# Designing an antibody Fv against FliT

The target is flagellar protein FliT from a Rhodocyclaceae bacterium.

Target sequence: MNTLDDFEAMRGLSAGMLASARANDWERLTRLEHELANRRDALAAGPDHLAGLSRDECHRVGTIIREMQAHDHAIRQIVEPYLDSVRALLSRRARKRDLSRSYGAFAQSL

Starting Fv, with VH and VL each numbered sequentially: VH: EVQLVQSGAEVKKPGESLKISCKGSGYPFEEFFIGWVRQMPGKGLEWMGMIYPGDSEARYSPSFQGQVTISADKSITTAYLQWSSLKASDTAMYYCARVLGLDSEDGHMPWGQGTLVTVSS VL: DIVMTQTPLSSPVTLGQPASISCRSSQSLYLPAFGNLLSWLQQRPGQPPRLLIYKASNRASGVPDRFSGSGAGTDFTLKISRVEAEDVGVYYCMQSGGRPMTFGGGTKVEIK

In silico complex, binder last:
């Protein structure tokens, strides 16, 4: 599998992640993120991935990286306020000294 | 201009198969979910499911799971709704719509013009 | 599934008078990052639905300011301040706060 194909696959996963976040599909977002991480790790463990690319192919890789960074920024804008609100909710419950109850659906990843 | 254009009206008999289409234009089709909505005669709207055309992964509302197939061909910017064996109760108007994103700032939700499917013996 | 209950079923209105439509959800539609994920759709006779209001109170592009949405959590209202002949049709609330998306049963607005 050549390096450009790897970057194109990662770009597709990144675009799918953004669409999932926008569609309130957190299961799909998480699954695609795991697949993206696996591909990124496999690419990082291999030989020099930019060696042997043409000038046009290197330019395409740069474009893909910028697109993925833009996707990541947009995903963060969607996700971060949710995480901040969960943190605030947990802090309020601790302060109210309700030691026994009851973190609802918001406390899933902590 | 964003447009969703659906295939024409269909008259079918019970037990026949059918595939209707929704062609998108004016936006990066493969990057947005497309949903399908049923409206039975004189009834309200029912969300059937949606698809991400980028990888063709479909999601179904529970009452439609196993009853229809949602698919897409991103190379021709088209989504599909299909039945393997139509029933008279499938008689309805069917709409496609681009799913409104949670982060939408302009409130733009394009709808197709609808495809009337009539199933009668 | 989140159940959406609309009232009234039918709202006959004199031209130029206000109309008010209620929508109640079986659970909160509030998400911290996005507010209340309730939309209002209009379906004129013989036409596909169109979006009027999103996130409970934001008018979609091109929607006249006689349409307004309000409410939070589980209770929402669409108001038409002065009903015009072109406002005849069926109005639906739609939630995107939970999966799957679901619609209210619809409210028919008609001129009496």
């Amino acid at each position: 599998m050549n390096t450009l194909d790897d970057f194109e696959a990662m770009r597709g996963l990144s675009a799918g992640m953004l669409a999932s976040a926008r569609a309130n599909d957190w299961e799909r977002l998480t699954r695609l993120e795991h697949e993206l991480a696996n591909r990124r790790d496999a690419l990082a463990a291999g030989p020099d991935h930019l060696a042997g690319l043409s000038r046009d192919e290197c330019h395409r890789v740069g474009t893909i990286i910028r697109e993925m960074q833009a996707h990541d920024h947009a995903i963060r804008q969607i996700v971060e306020p949710y995480l901040d609100s969960v943190r605030a909710l947990l802090s309020r419950r601790a302060r109210k000294r309700d030691l026994s109850r009851s973190y609802g659906a918001f406390a899933q990843s902590l | 201009e964003v447009q969703l254009v659906q295939s024409g009206a269909e008259v079918k008999k019970p037990g026949e198969s059918l595939k209707i289409s929704c062609k998108g234009s004016g936006y990066p089709f493969e990057e947005f979910f497309i949903g399908w909505v049923r409206q039975m005669p004189g009834k309200g709207l029912e969300w059937m499911g949606m698809i991400y055309p980028g990888d063709s992964e479909a999601r179904y509302s529970p009452s439609f799971q196993g009853q229809v197939t949602i698919s897409a061909d991103k190379s021709i910017t088209t989504a599909y709704l299909q039945w393997s064996s139509l029933k008279a109760s499938d008689t309805a108007m069917y709409y496609c719509a681009r799913v409104l994103g949670l982060d939408s700032e302009d409130g733009h939700m394009p709808w197709g013009q609808g495809t009337l499917v009539t199933v009668s013996s | 599934d989140i159940v959406m209950t609309q009232t009234p079923l039918s709202s006959p209105v004199t031209l130029g008078q206000p109309a008010s439509i209620s929508c109640r959800s079986s659970q909160s539609l509030y998400l911290p990052a996005f507010g209340n994920l309730l939309s209002w759709l209009q379906q004129r006779p013989g036409q596909p639905p169109r979006l009027l209001i999103y996130k409970a109170s934001n008018r979609a592009s091109g929607v006249p300011d006689r349409f307004s949405g309000s409410g939070a959590g589980t209770d929402f209202t669409l108001k038409i301040s002065r009903v015009e002949a072109e406002d005849v049709g069926v109005y639906y609330c739609m939630q995107s706060g939970g999966r799957p998306m679901t619609f209210g049963g619809g409210t028919k607005v008609e001129i009496k």

All structures and outcomes here are computed rather than measured, with each swap's effect inferred from how the predicted interface scores.

1. The first variant puts phenylalanine in place of VH Asp103, in CDR-H3, and glutamine in place of VL Pro32, in CDR-L1, and is predicted to impair binding. One swap trades a negative charge for an aromatic ring, while the other frees a constrained backbone. Neither the starting Fv nor the variant is placed reliably on FliT, so contacts cannot explain the loss. The starting design remains the template, the best design so far, on which the next variant is built.

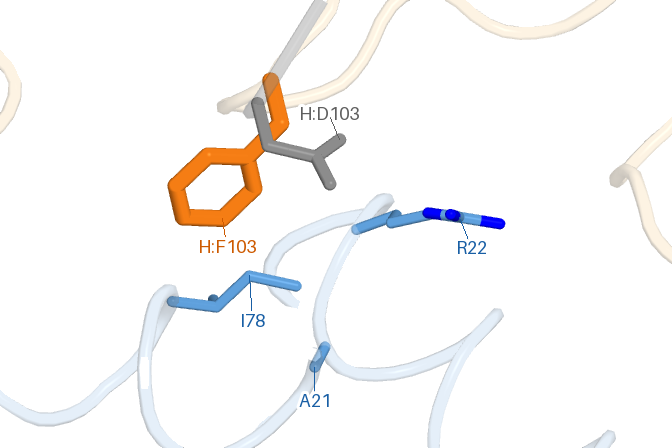
Phenylalanine in place of VH Asp103, with the old side chain gray, the new one orange, and FliT Ala21, Arg22 and Ile78 blue. Only one of the repeated predictions is pictured each time, with dashes for its possible hydrogen bonds; a bond that most other predictions lack is treated as absent in the text.

2. Alanine in place of VL Gly97, in CDR-L3, leaves predicted affinity about the same. The swap adds only a methyl group, and the binding mode is uncertain with or without it. The template keeps its glycine.

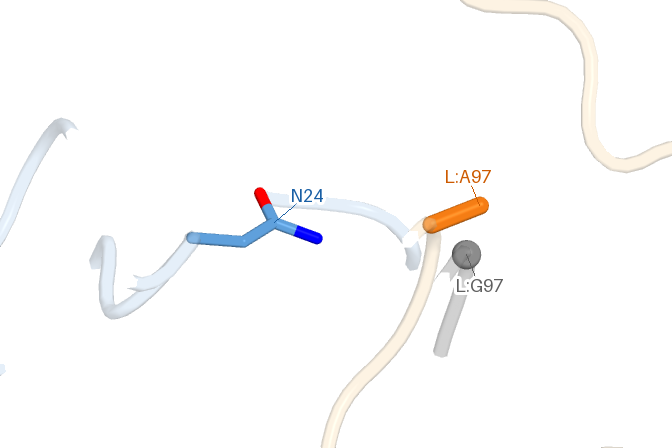
Alanine in place of VL Gly97, shown with FliT Asn24.

3. Leucine in place of VH Asp103 is inferior by the score. This time a hydrophobic replacement is tested alone, which hints that the carboxylate is useful, though there is still no trustworthy pose to show why. Asp103 stays.

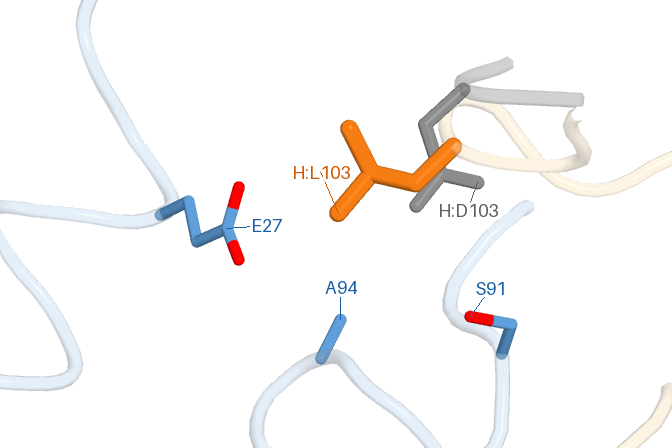
Leucine in place of VH Asp103, with the old binder laid onto the new pose and FliT Glu27, Ser91 and Ala94 drawn.

4. With phenylalanine in place of VL Ser96 and tryptophan in place of VL Met101, both in CDR-L3, predicted affinity increases. The Fv now settles into a well-defined pose at a short loop between FliT helices. Trp101 rests against FliT Ala23 and hydrogen-bonds to FliT Asn24, which also bonds to the backbone of Phe96. An indole plausibly suits this spot because it offers both a broad nonpolar face and a hydrogen-bond donor, but the gain belongs to the pair of swaps. Both enter the template.

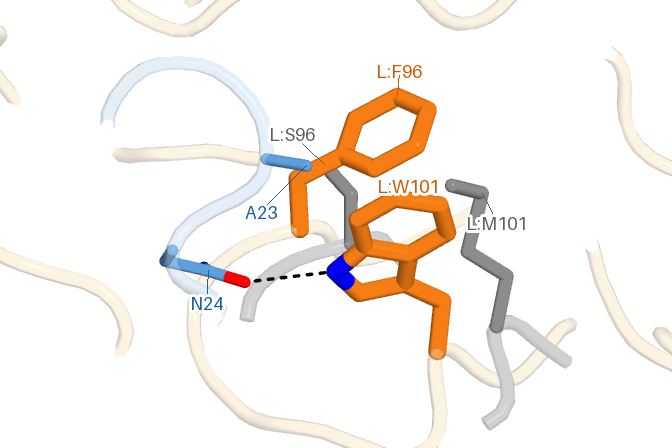
Phenylalanine in place of VL Ser96 and tryptophan in place of VL Met101, with FliT Ala23 and Asn24.

5. Tyrosine in place of VH Phe33, in CDR-H1, is predicted to impair binding. The phenylalanine lies against FliT Ala19, Ala23 and Arg28, whereas the tyrosine variant has no dependable pose. The added hydroxyl may be hard to accommodate against alanine methyl groups, which offer it no polar partner. Phe33 is retained.

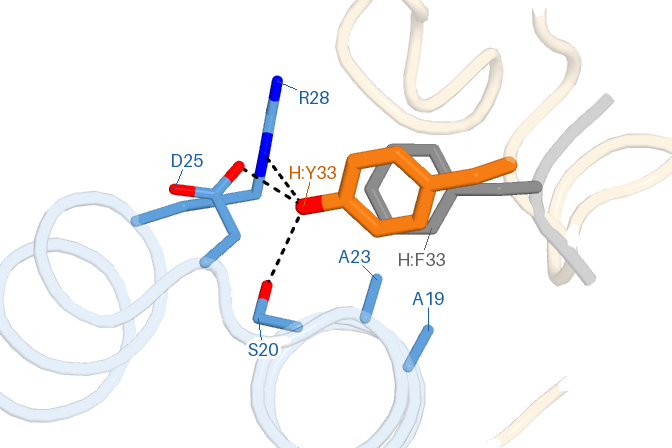
Tyrosine in place of VH Phe33, with FliT Ala19, Ser20, Ala23, Asp25 and Arg28.

6. Leucine in place of VH Arg59, in CDR-H2, sharply decreases predicted affinity. The arginine forms salt bridges with FliT Asp25 and Glu27 and leans on FliT Arg28, despite the like charge of the target's Arg31 nearby. Leucine would relieve that repulsion but cannot pair with the acids, which probably explains why the pose becomes uncertain. The template is unchanged.

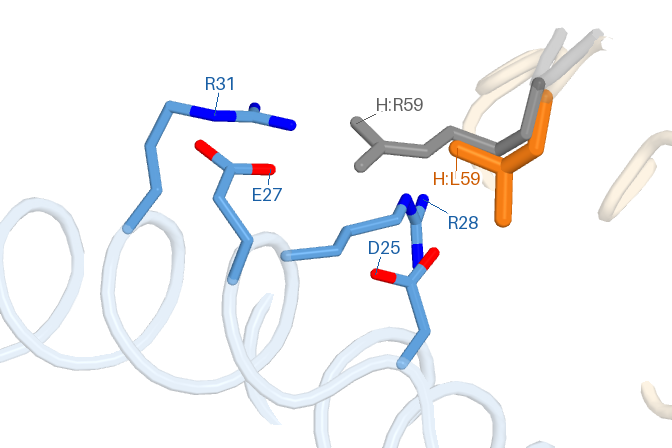
Leucine in place of VH Arg59, with the variant laid onto the earlier pose and FliT Asp25, Glu27, Arg28 and Arg31 drawn.

7. Aspartate in place of VH Glu57, also in CDR-H2, is inferior by the score. The glutamate lies along FliT Arg28 and forms salt bridges with it and with FliT Arg31; with aspartate, the Fv is no longer placed with confidence. Since the charge is conserved, the likely problem is reach, aspartate being a methylene shorter. Glu57 stays.

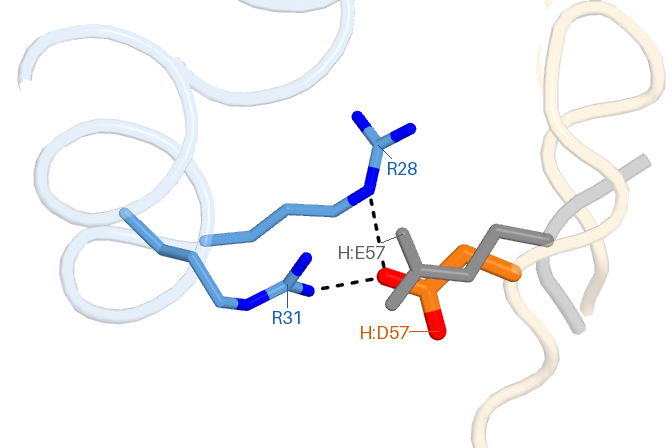
Aspartate in place of VH Glu57, with FliT Arg28 and Arg31.

8. Isoleucine in place of VH Leu102, in CDR-H3, is predicted to improve binding. Either residue packs against FliT Arg22 and shares a main-chain hydrogen bond with it, but where leucine touches FliT Asn24, isoleucine meets FliT Ile78. VL Phe34 also gains contact with FliT Gln77. Branching closer to the backbone may present the side chain better to the nonpolar Ile78. This variant becomes the template.

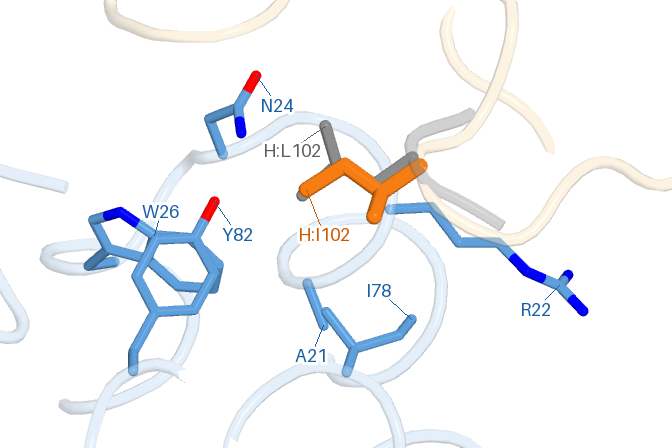
Isoleucine in place of VH Leu102, with FliT Ala21, Arg22, Asn24, Trp26, Ile78 and Tyr82.

9. Isoleucine in place of VH Met50, in CDR-H2, together with methionine in place of VL Phe34, in CDR-L1, comes out about level by the score. Ile50 gives up the methionine's contact with FliT Ala23, while Met34 covers FliT Gln77 and Ile78 as the ring does. Elsewhere, VH Glu31 reaches FliT Ala15 and VH Asp55 pairs with FliT Arg31. VH Glu57 trades its packing against FliT Arg28 for a backbone hydrogen bond, and VH Asp103 loses touch with FliT Ile78. These gains and losses may cancel, and neither swap is carried forward.

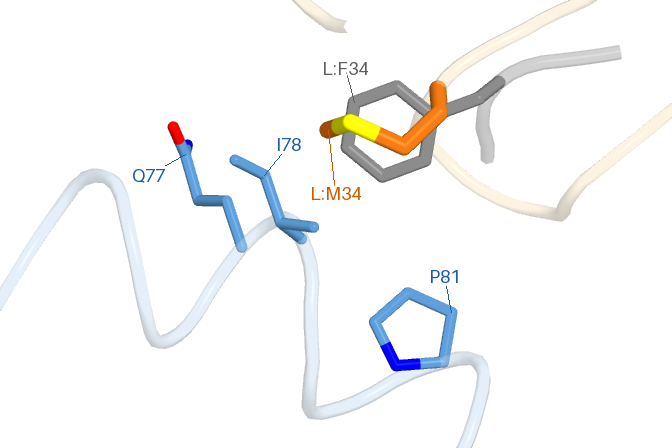
Methionine in place of VL Phe34, with FliT Gln77, Ile78 and Pro81.

10. With histidine in place of VH Arg59, predicted affinity decreases. Shorter and mostly uncharged, histidine only grazes FliT Asp25 and Arg28, and the arginine's salt bridges to Asp25 and Glu27 disappear. VL Arg99 shifts from FliT Asn24 to pair with Asp25, perhaps compensating in part, but VL Trp101 loses its hydrogen bond to Asn24. The template keeps Arg59.

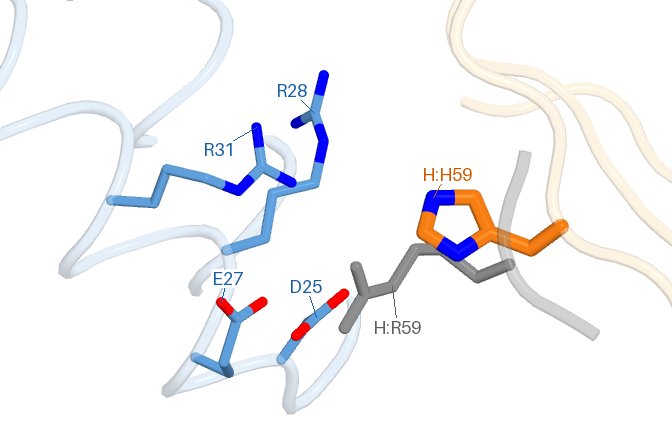
Histidine in place of VH Arg59, with FliT Asp25, Glu27, Arg28 and Arg31.

11. Proline in place of VH Arg59 is predicted to impair binding severely, and no reliable pose remains. Proline offers no charge to FliT Asp25 and Glu27 and may also distort the local backbone. Leucine, histidine and proline differ widely in shape, so the missing salt bridges are the simplest shared explanation. The swap is dropped.

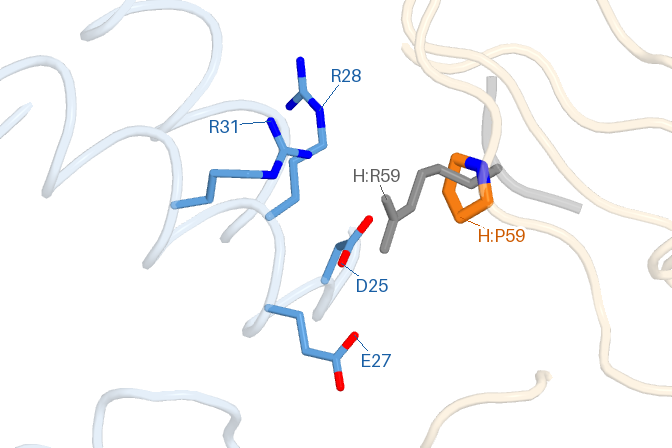
Proline in place of VH Arg59, with FliT Asp25, Glu27, Arg28 and Arg31.

12. A variant with tryptophan in place of VL Pro32 and tyrosine in place of VL Leu37, both in CDR-L1, is far inferior by the score. In the template, Pro32 just brushes FliT Pro81 and Ser85, and Leu37 hardly reaches FliT Tyr82. With the larger rings, the whole pose becomes doubtful. Crowding or the loss of proline's rigidity could be responsible, but the swaps cannot be judged separately. Neither is kept.

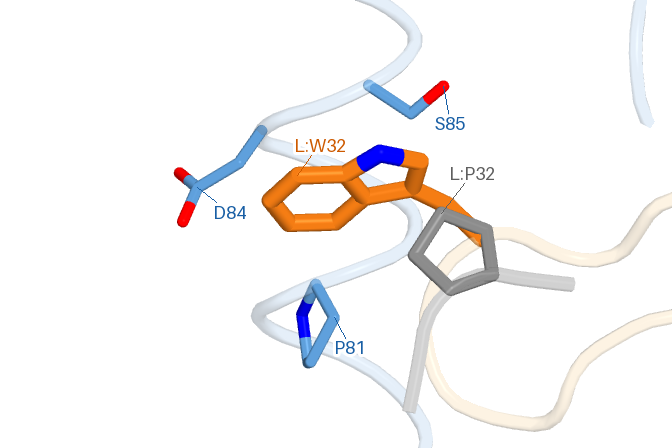
Tryptophan in place of VL Pro32, with FliT Pro81, Asp84 and Ser85.

13. Phenylalanine in place of VL Leu31, in the same loop, increases predicted affinity. Leucine contacts only FliT Tyr82, whereas the ring spans FliT Trp26, Ile78 and Tyr82. A flat aromatic side chain probably covers this hydrophobic, partly aromatic patch more fully. In addition, VL Ala33 now meets FliT Pro81, and VL Arg99 forms a salt bridge with FliT Asp25. Phe31 joins the template.

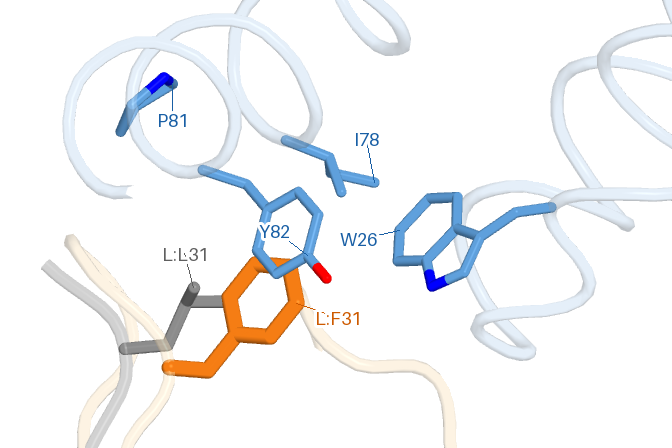
Phenylalanine in place of VL Leu31, with FliT Trp26, Ile78, Pro81 and Tyr82.

14. Glycine in place of VL Phe96 is predicted to improve binding. The backbone hydrogen bond to FliT Asn24 is present before and after, so the contacts do not explain the gain; glycine may relieve crowding or let CDR-L3 relax. The ring is dispensable here, which suggests, without proving, that VL Trp101 mattered more in variant 4. Gly96 is kept.

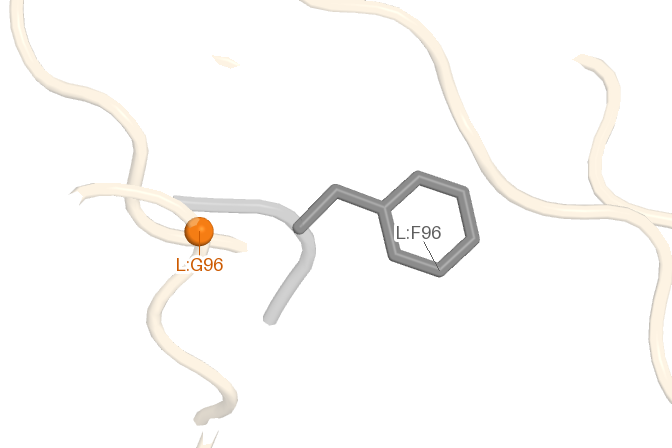
Glycine in place of VL Phe96, with no FliT residue close enough to be drawn.

This last variant is the best overall, far superior to the start by the score. It carries VH Ile102 and VL Phe31, Gly96 and Trp101, and its interface is predicted with confidence.

Final Fv: VH: EVQLVQSGAEVKKPGESLKISCKGSGYPFEEFFIGWVRQMPGKGLEWMGMIYPGDSEARYSPSFQGQVTISADKSITTAYLQWSSLKASDTAMYYCARVLGIDSEDGHMPWGQGTLVTVSS VL: DIVMTQTPLSSPVTLGQPASISCRSSQSLYFPAFGNLLSWLQQRPGQPPRLLIYKASNRASGVPDRFSGSGAGTDFTLKISRVEAEDVGVYYCMQGGGRPWTFGGGTKVEIK

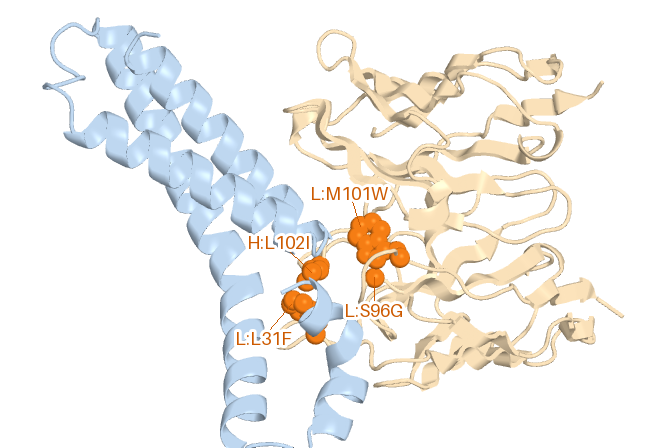
The whole final complex, with FliT pale blue, the Fv pale orange, and side chains that differ from the start as orange spheres.

The predictions favor a binder that grips FliT's Asn24–Asp25 loop and matches the helical surfaces around it. At the loop, they favor tryptophan at VL 101, to cover Ala23 and bond to Asn24, and glycine at VL 96, where the backbone makes the contact. VL Arg99 adds a salt bridge to Asp25. On the hydrophobic surface formed by FliT Trp26, Ile78 and Tyr82, they prefer an aromatic ring at VL 31 and a β-branched side chain at VH 102, with VL Pro32, Ala33 and Phe34 extending the packing along the helix.

The charged surface appears to need opposite charges with enough reach: arginine at VH 59 for FliT Asp25 and Glu27, and glutamate at VH 57 for FliT Arg28 and Arg31, supported by VH Asp55. Beside these, VH Phe33 covers FliT Ala19 and Ala23, and VH Tyr52 bonds to the backbone of FliT Gly16. VH Asp103 pairs with FliT Arg22, although its replacements were tested before any clear pose emerged.

The predictions argue against removing the charge at VH 59 or 103, shortening VH 57, adding a hydroxyl at VH 33, or placing bulky rings at VL 32 and 37 together.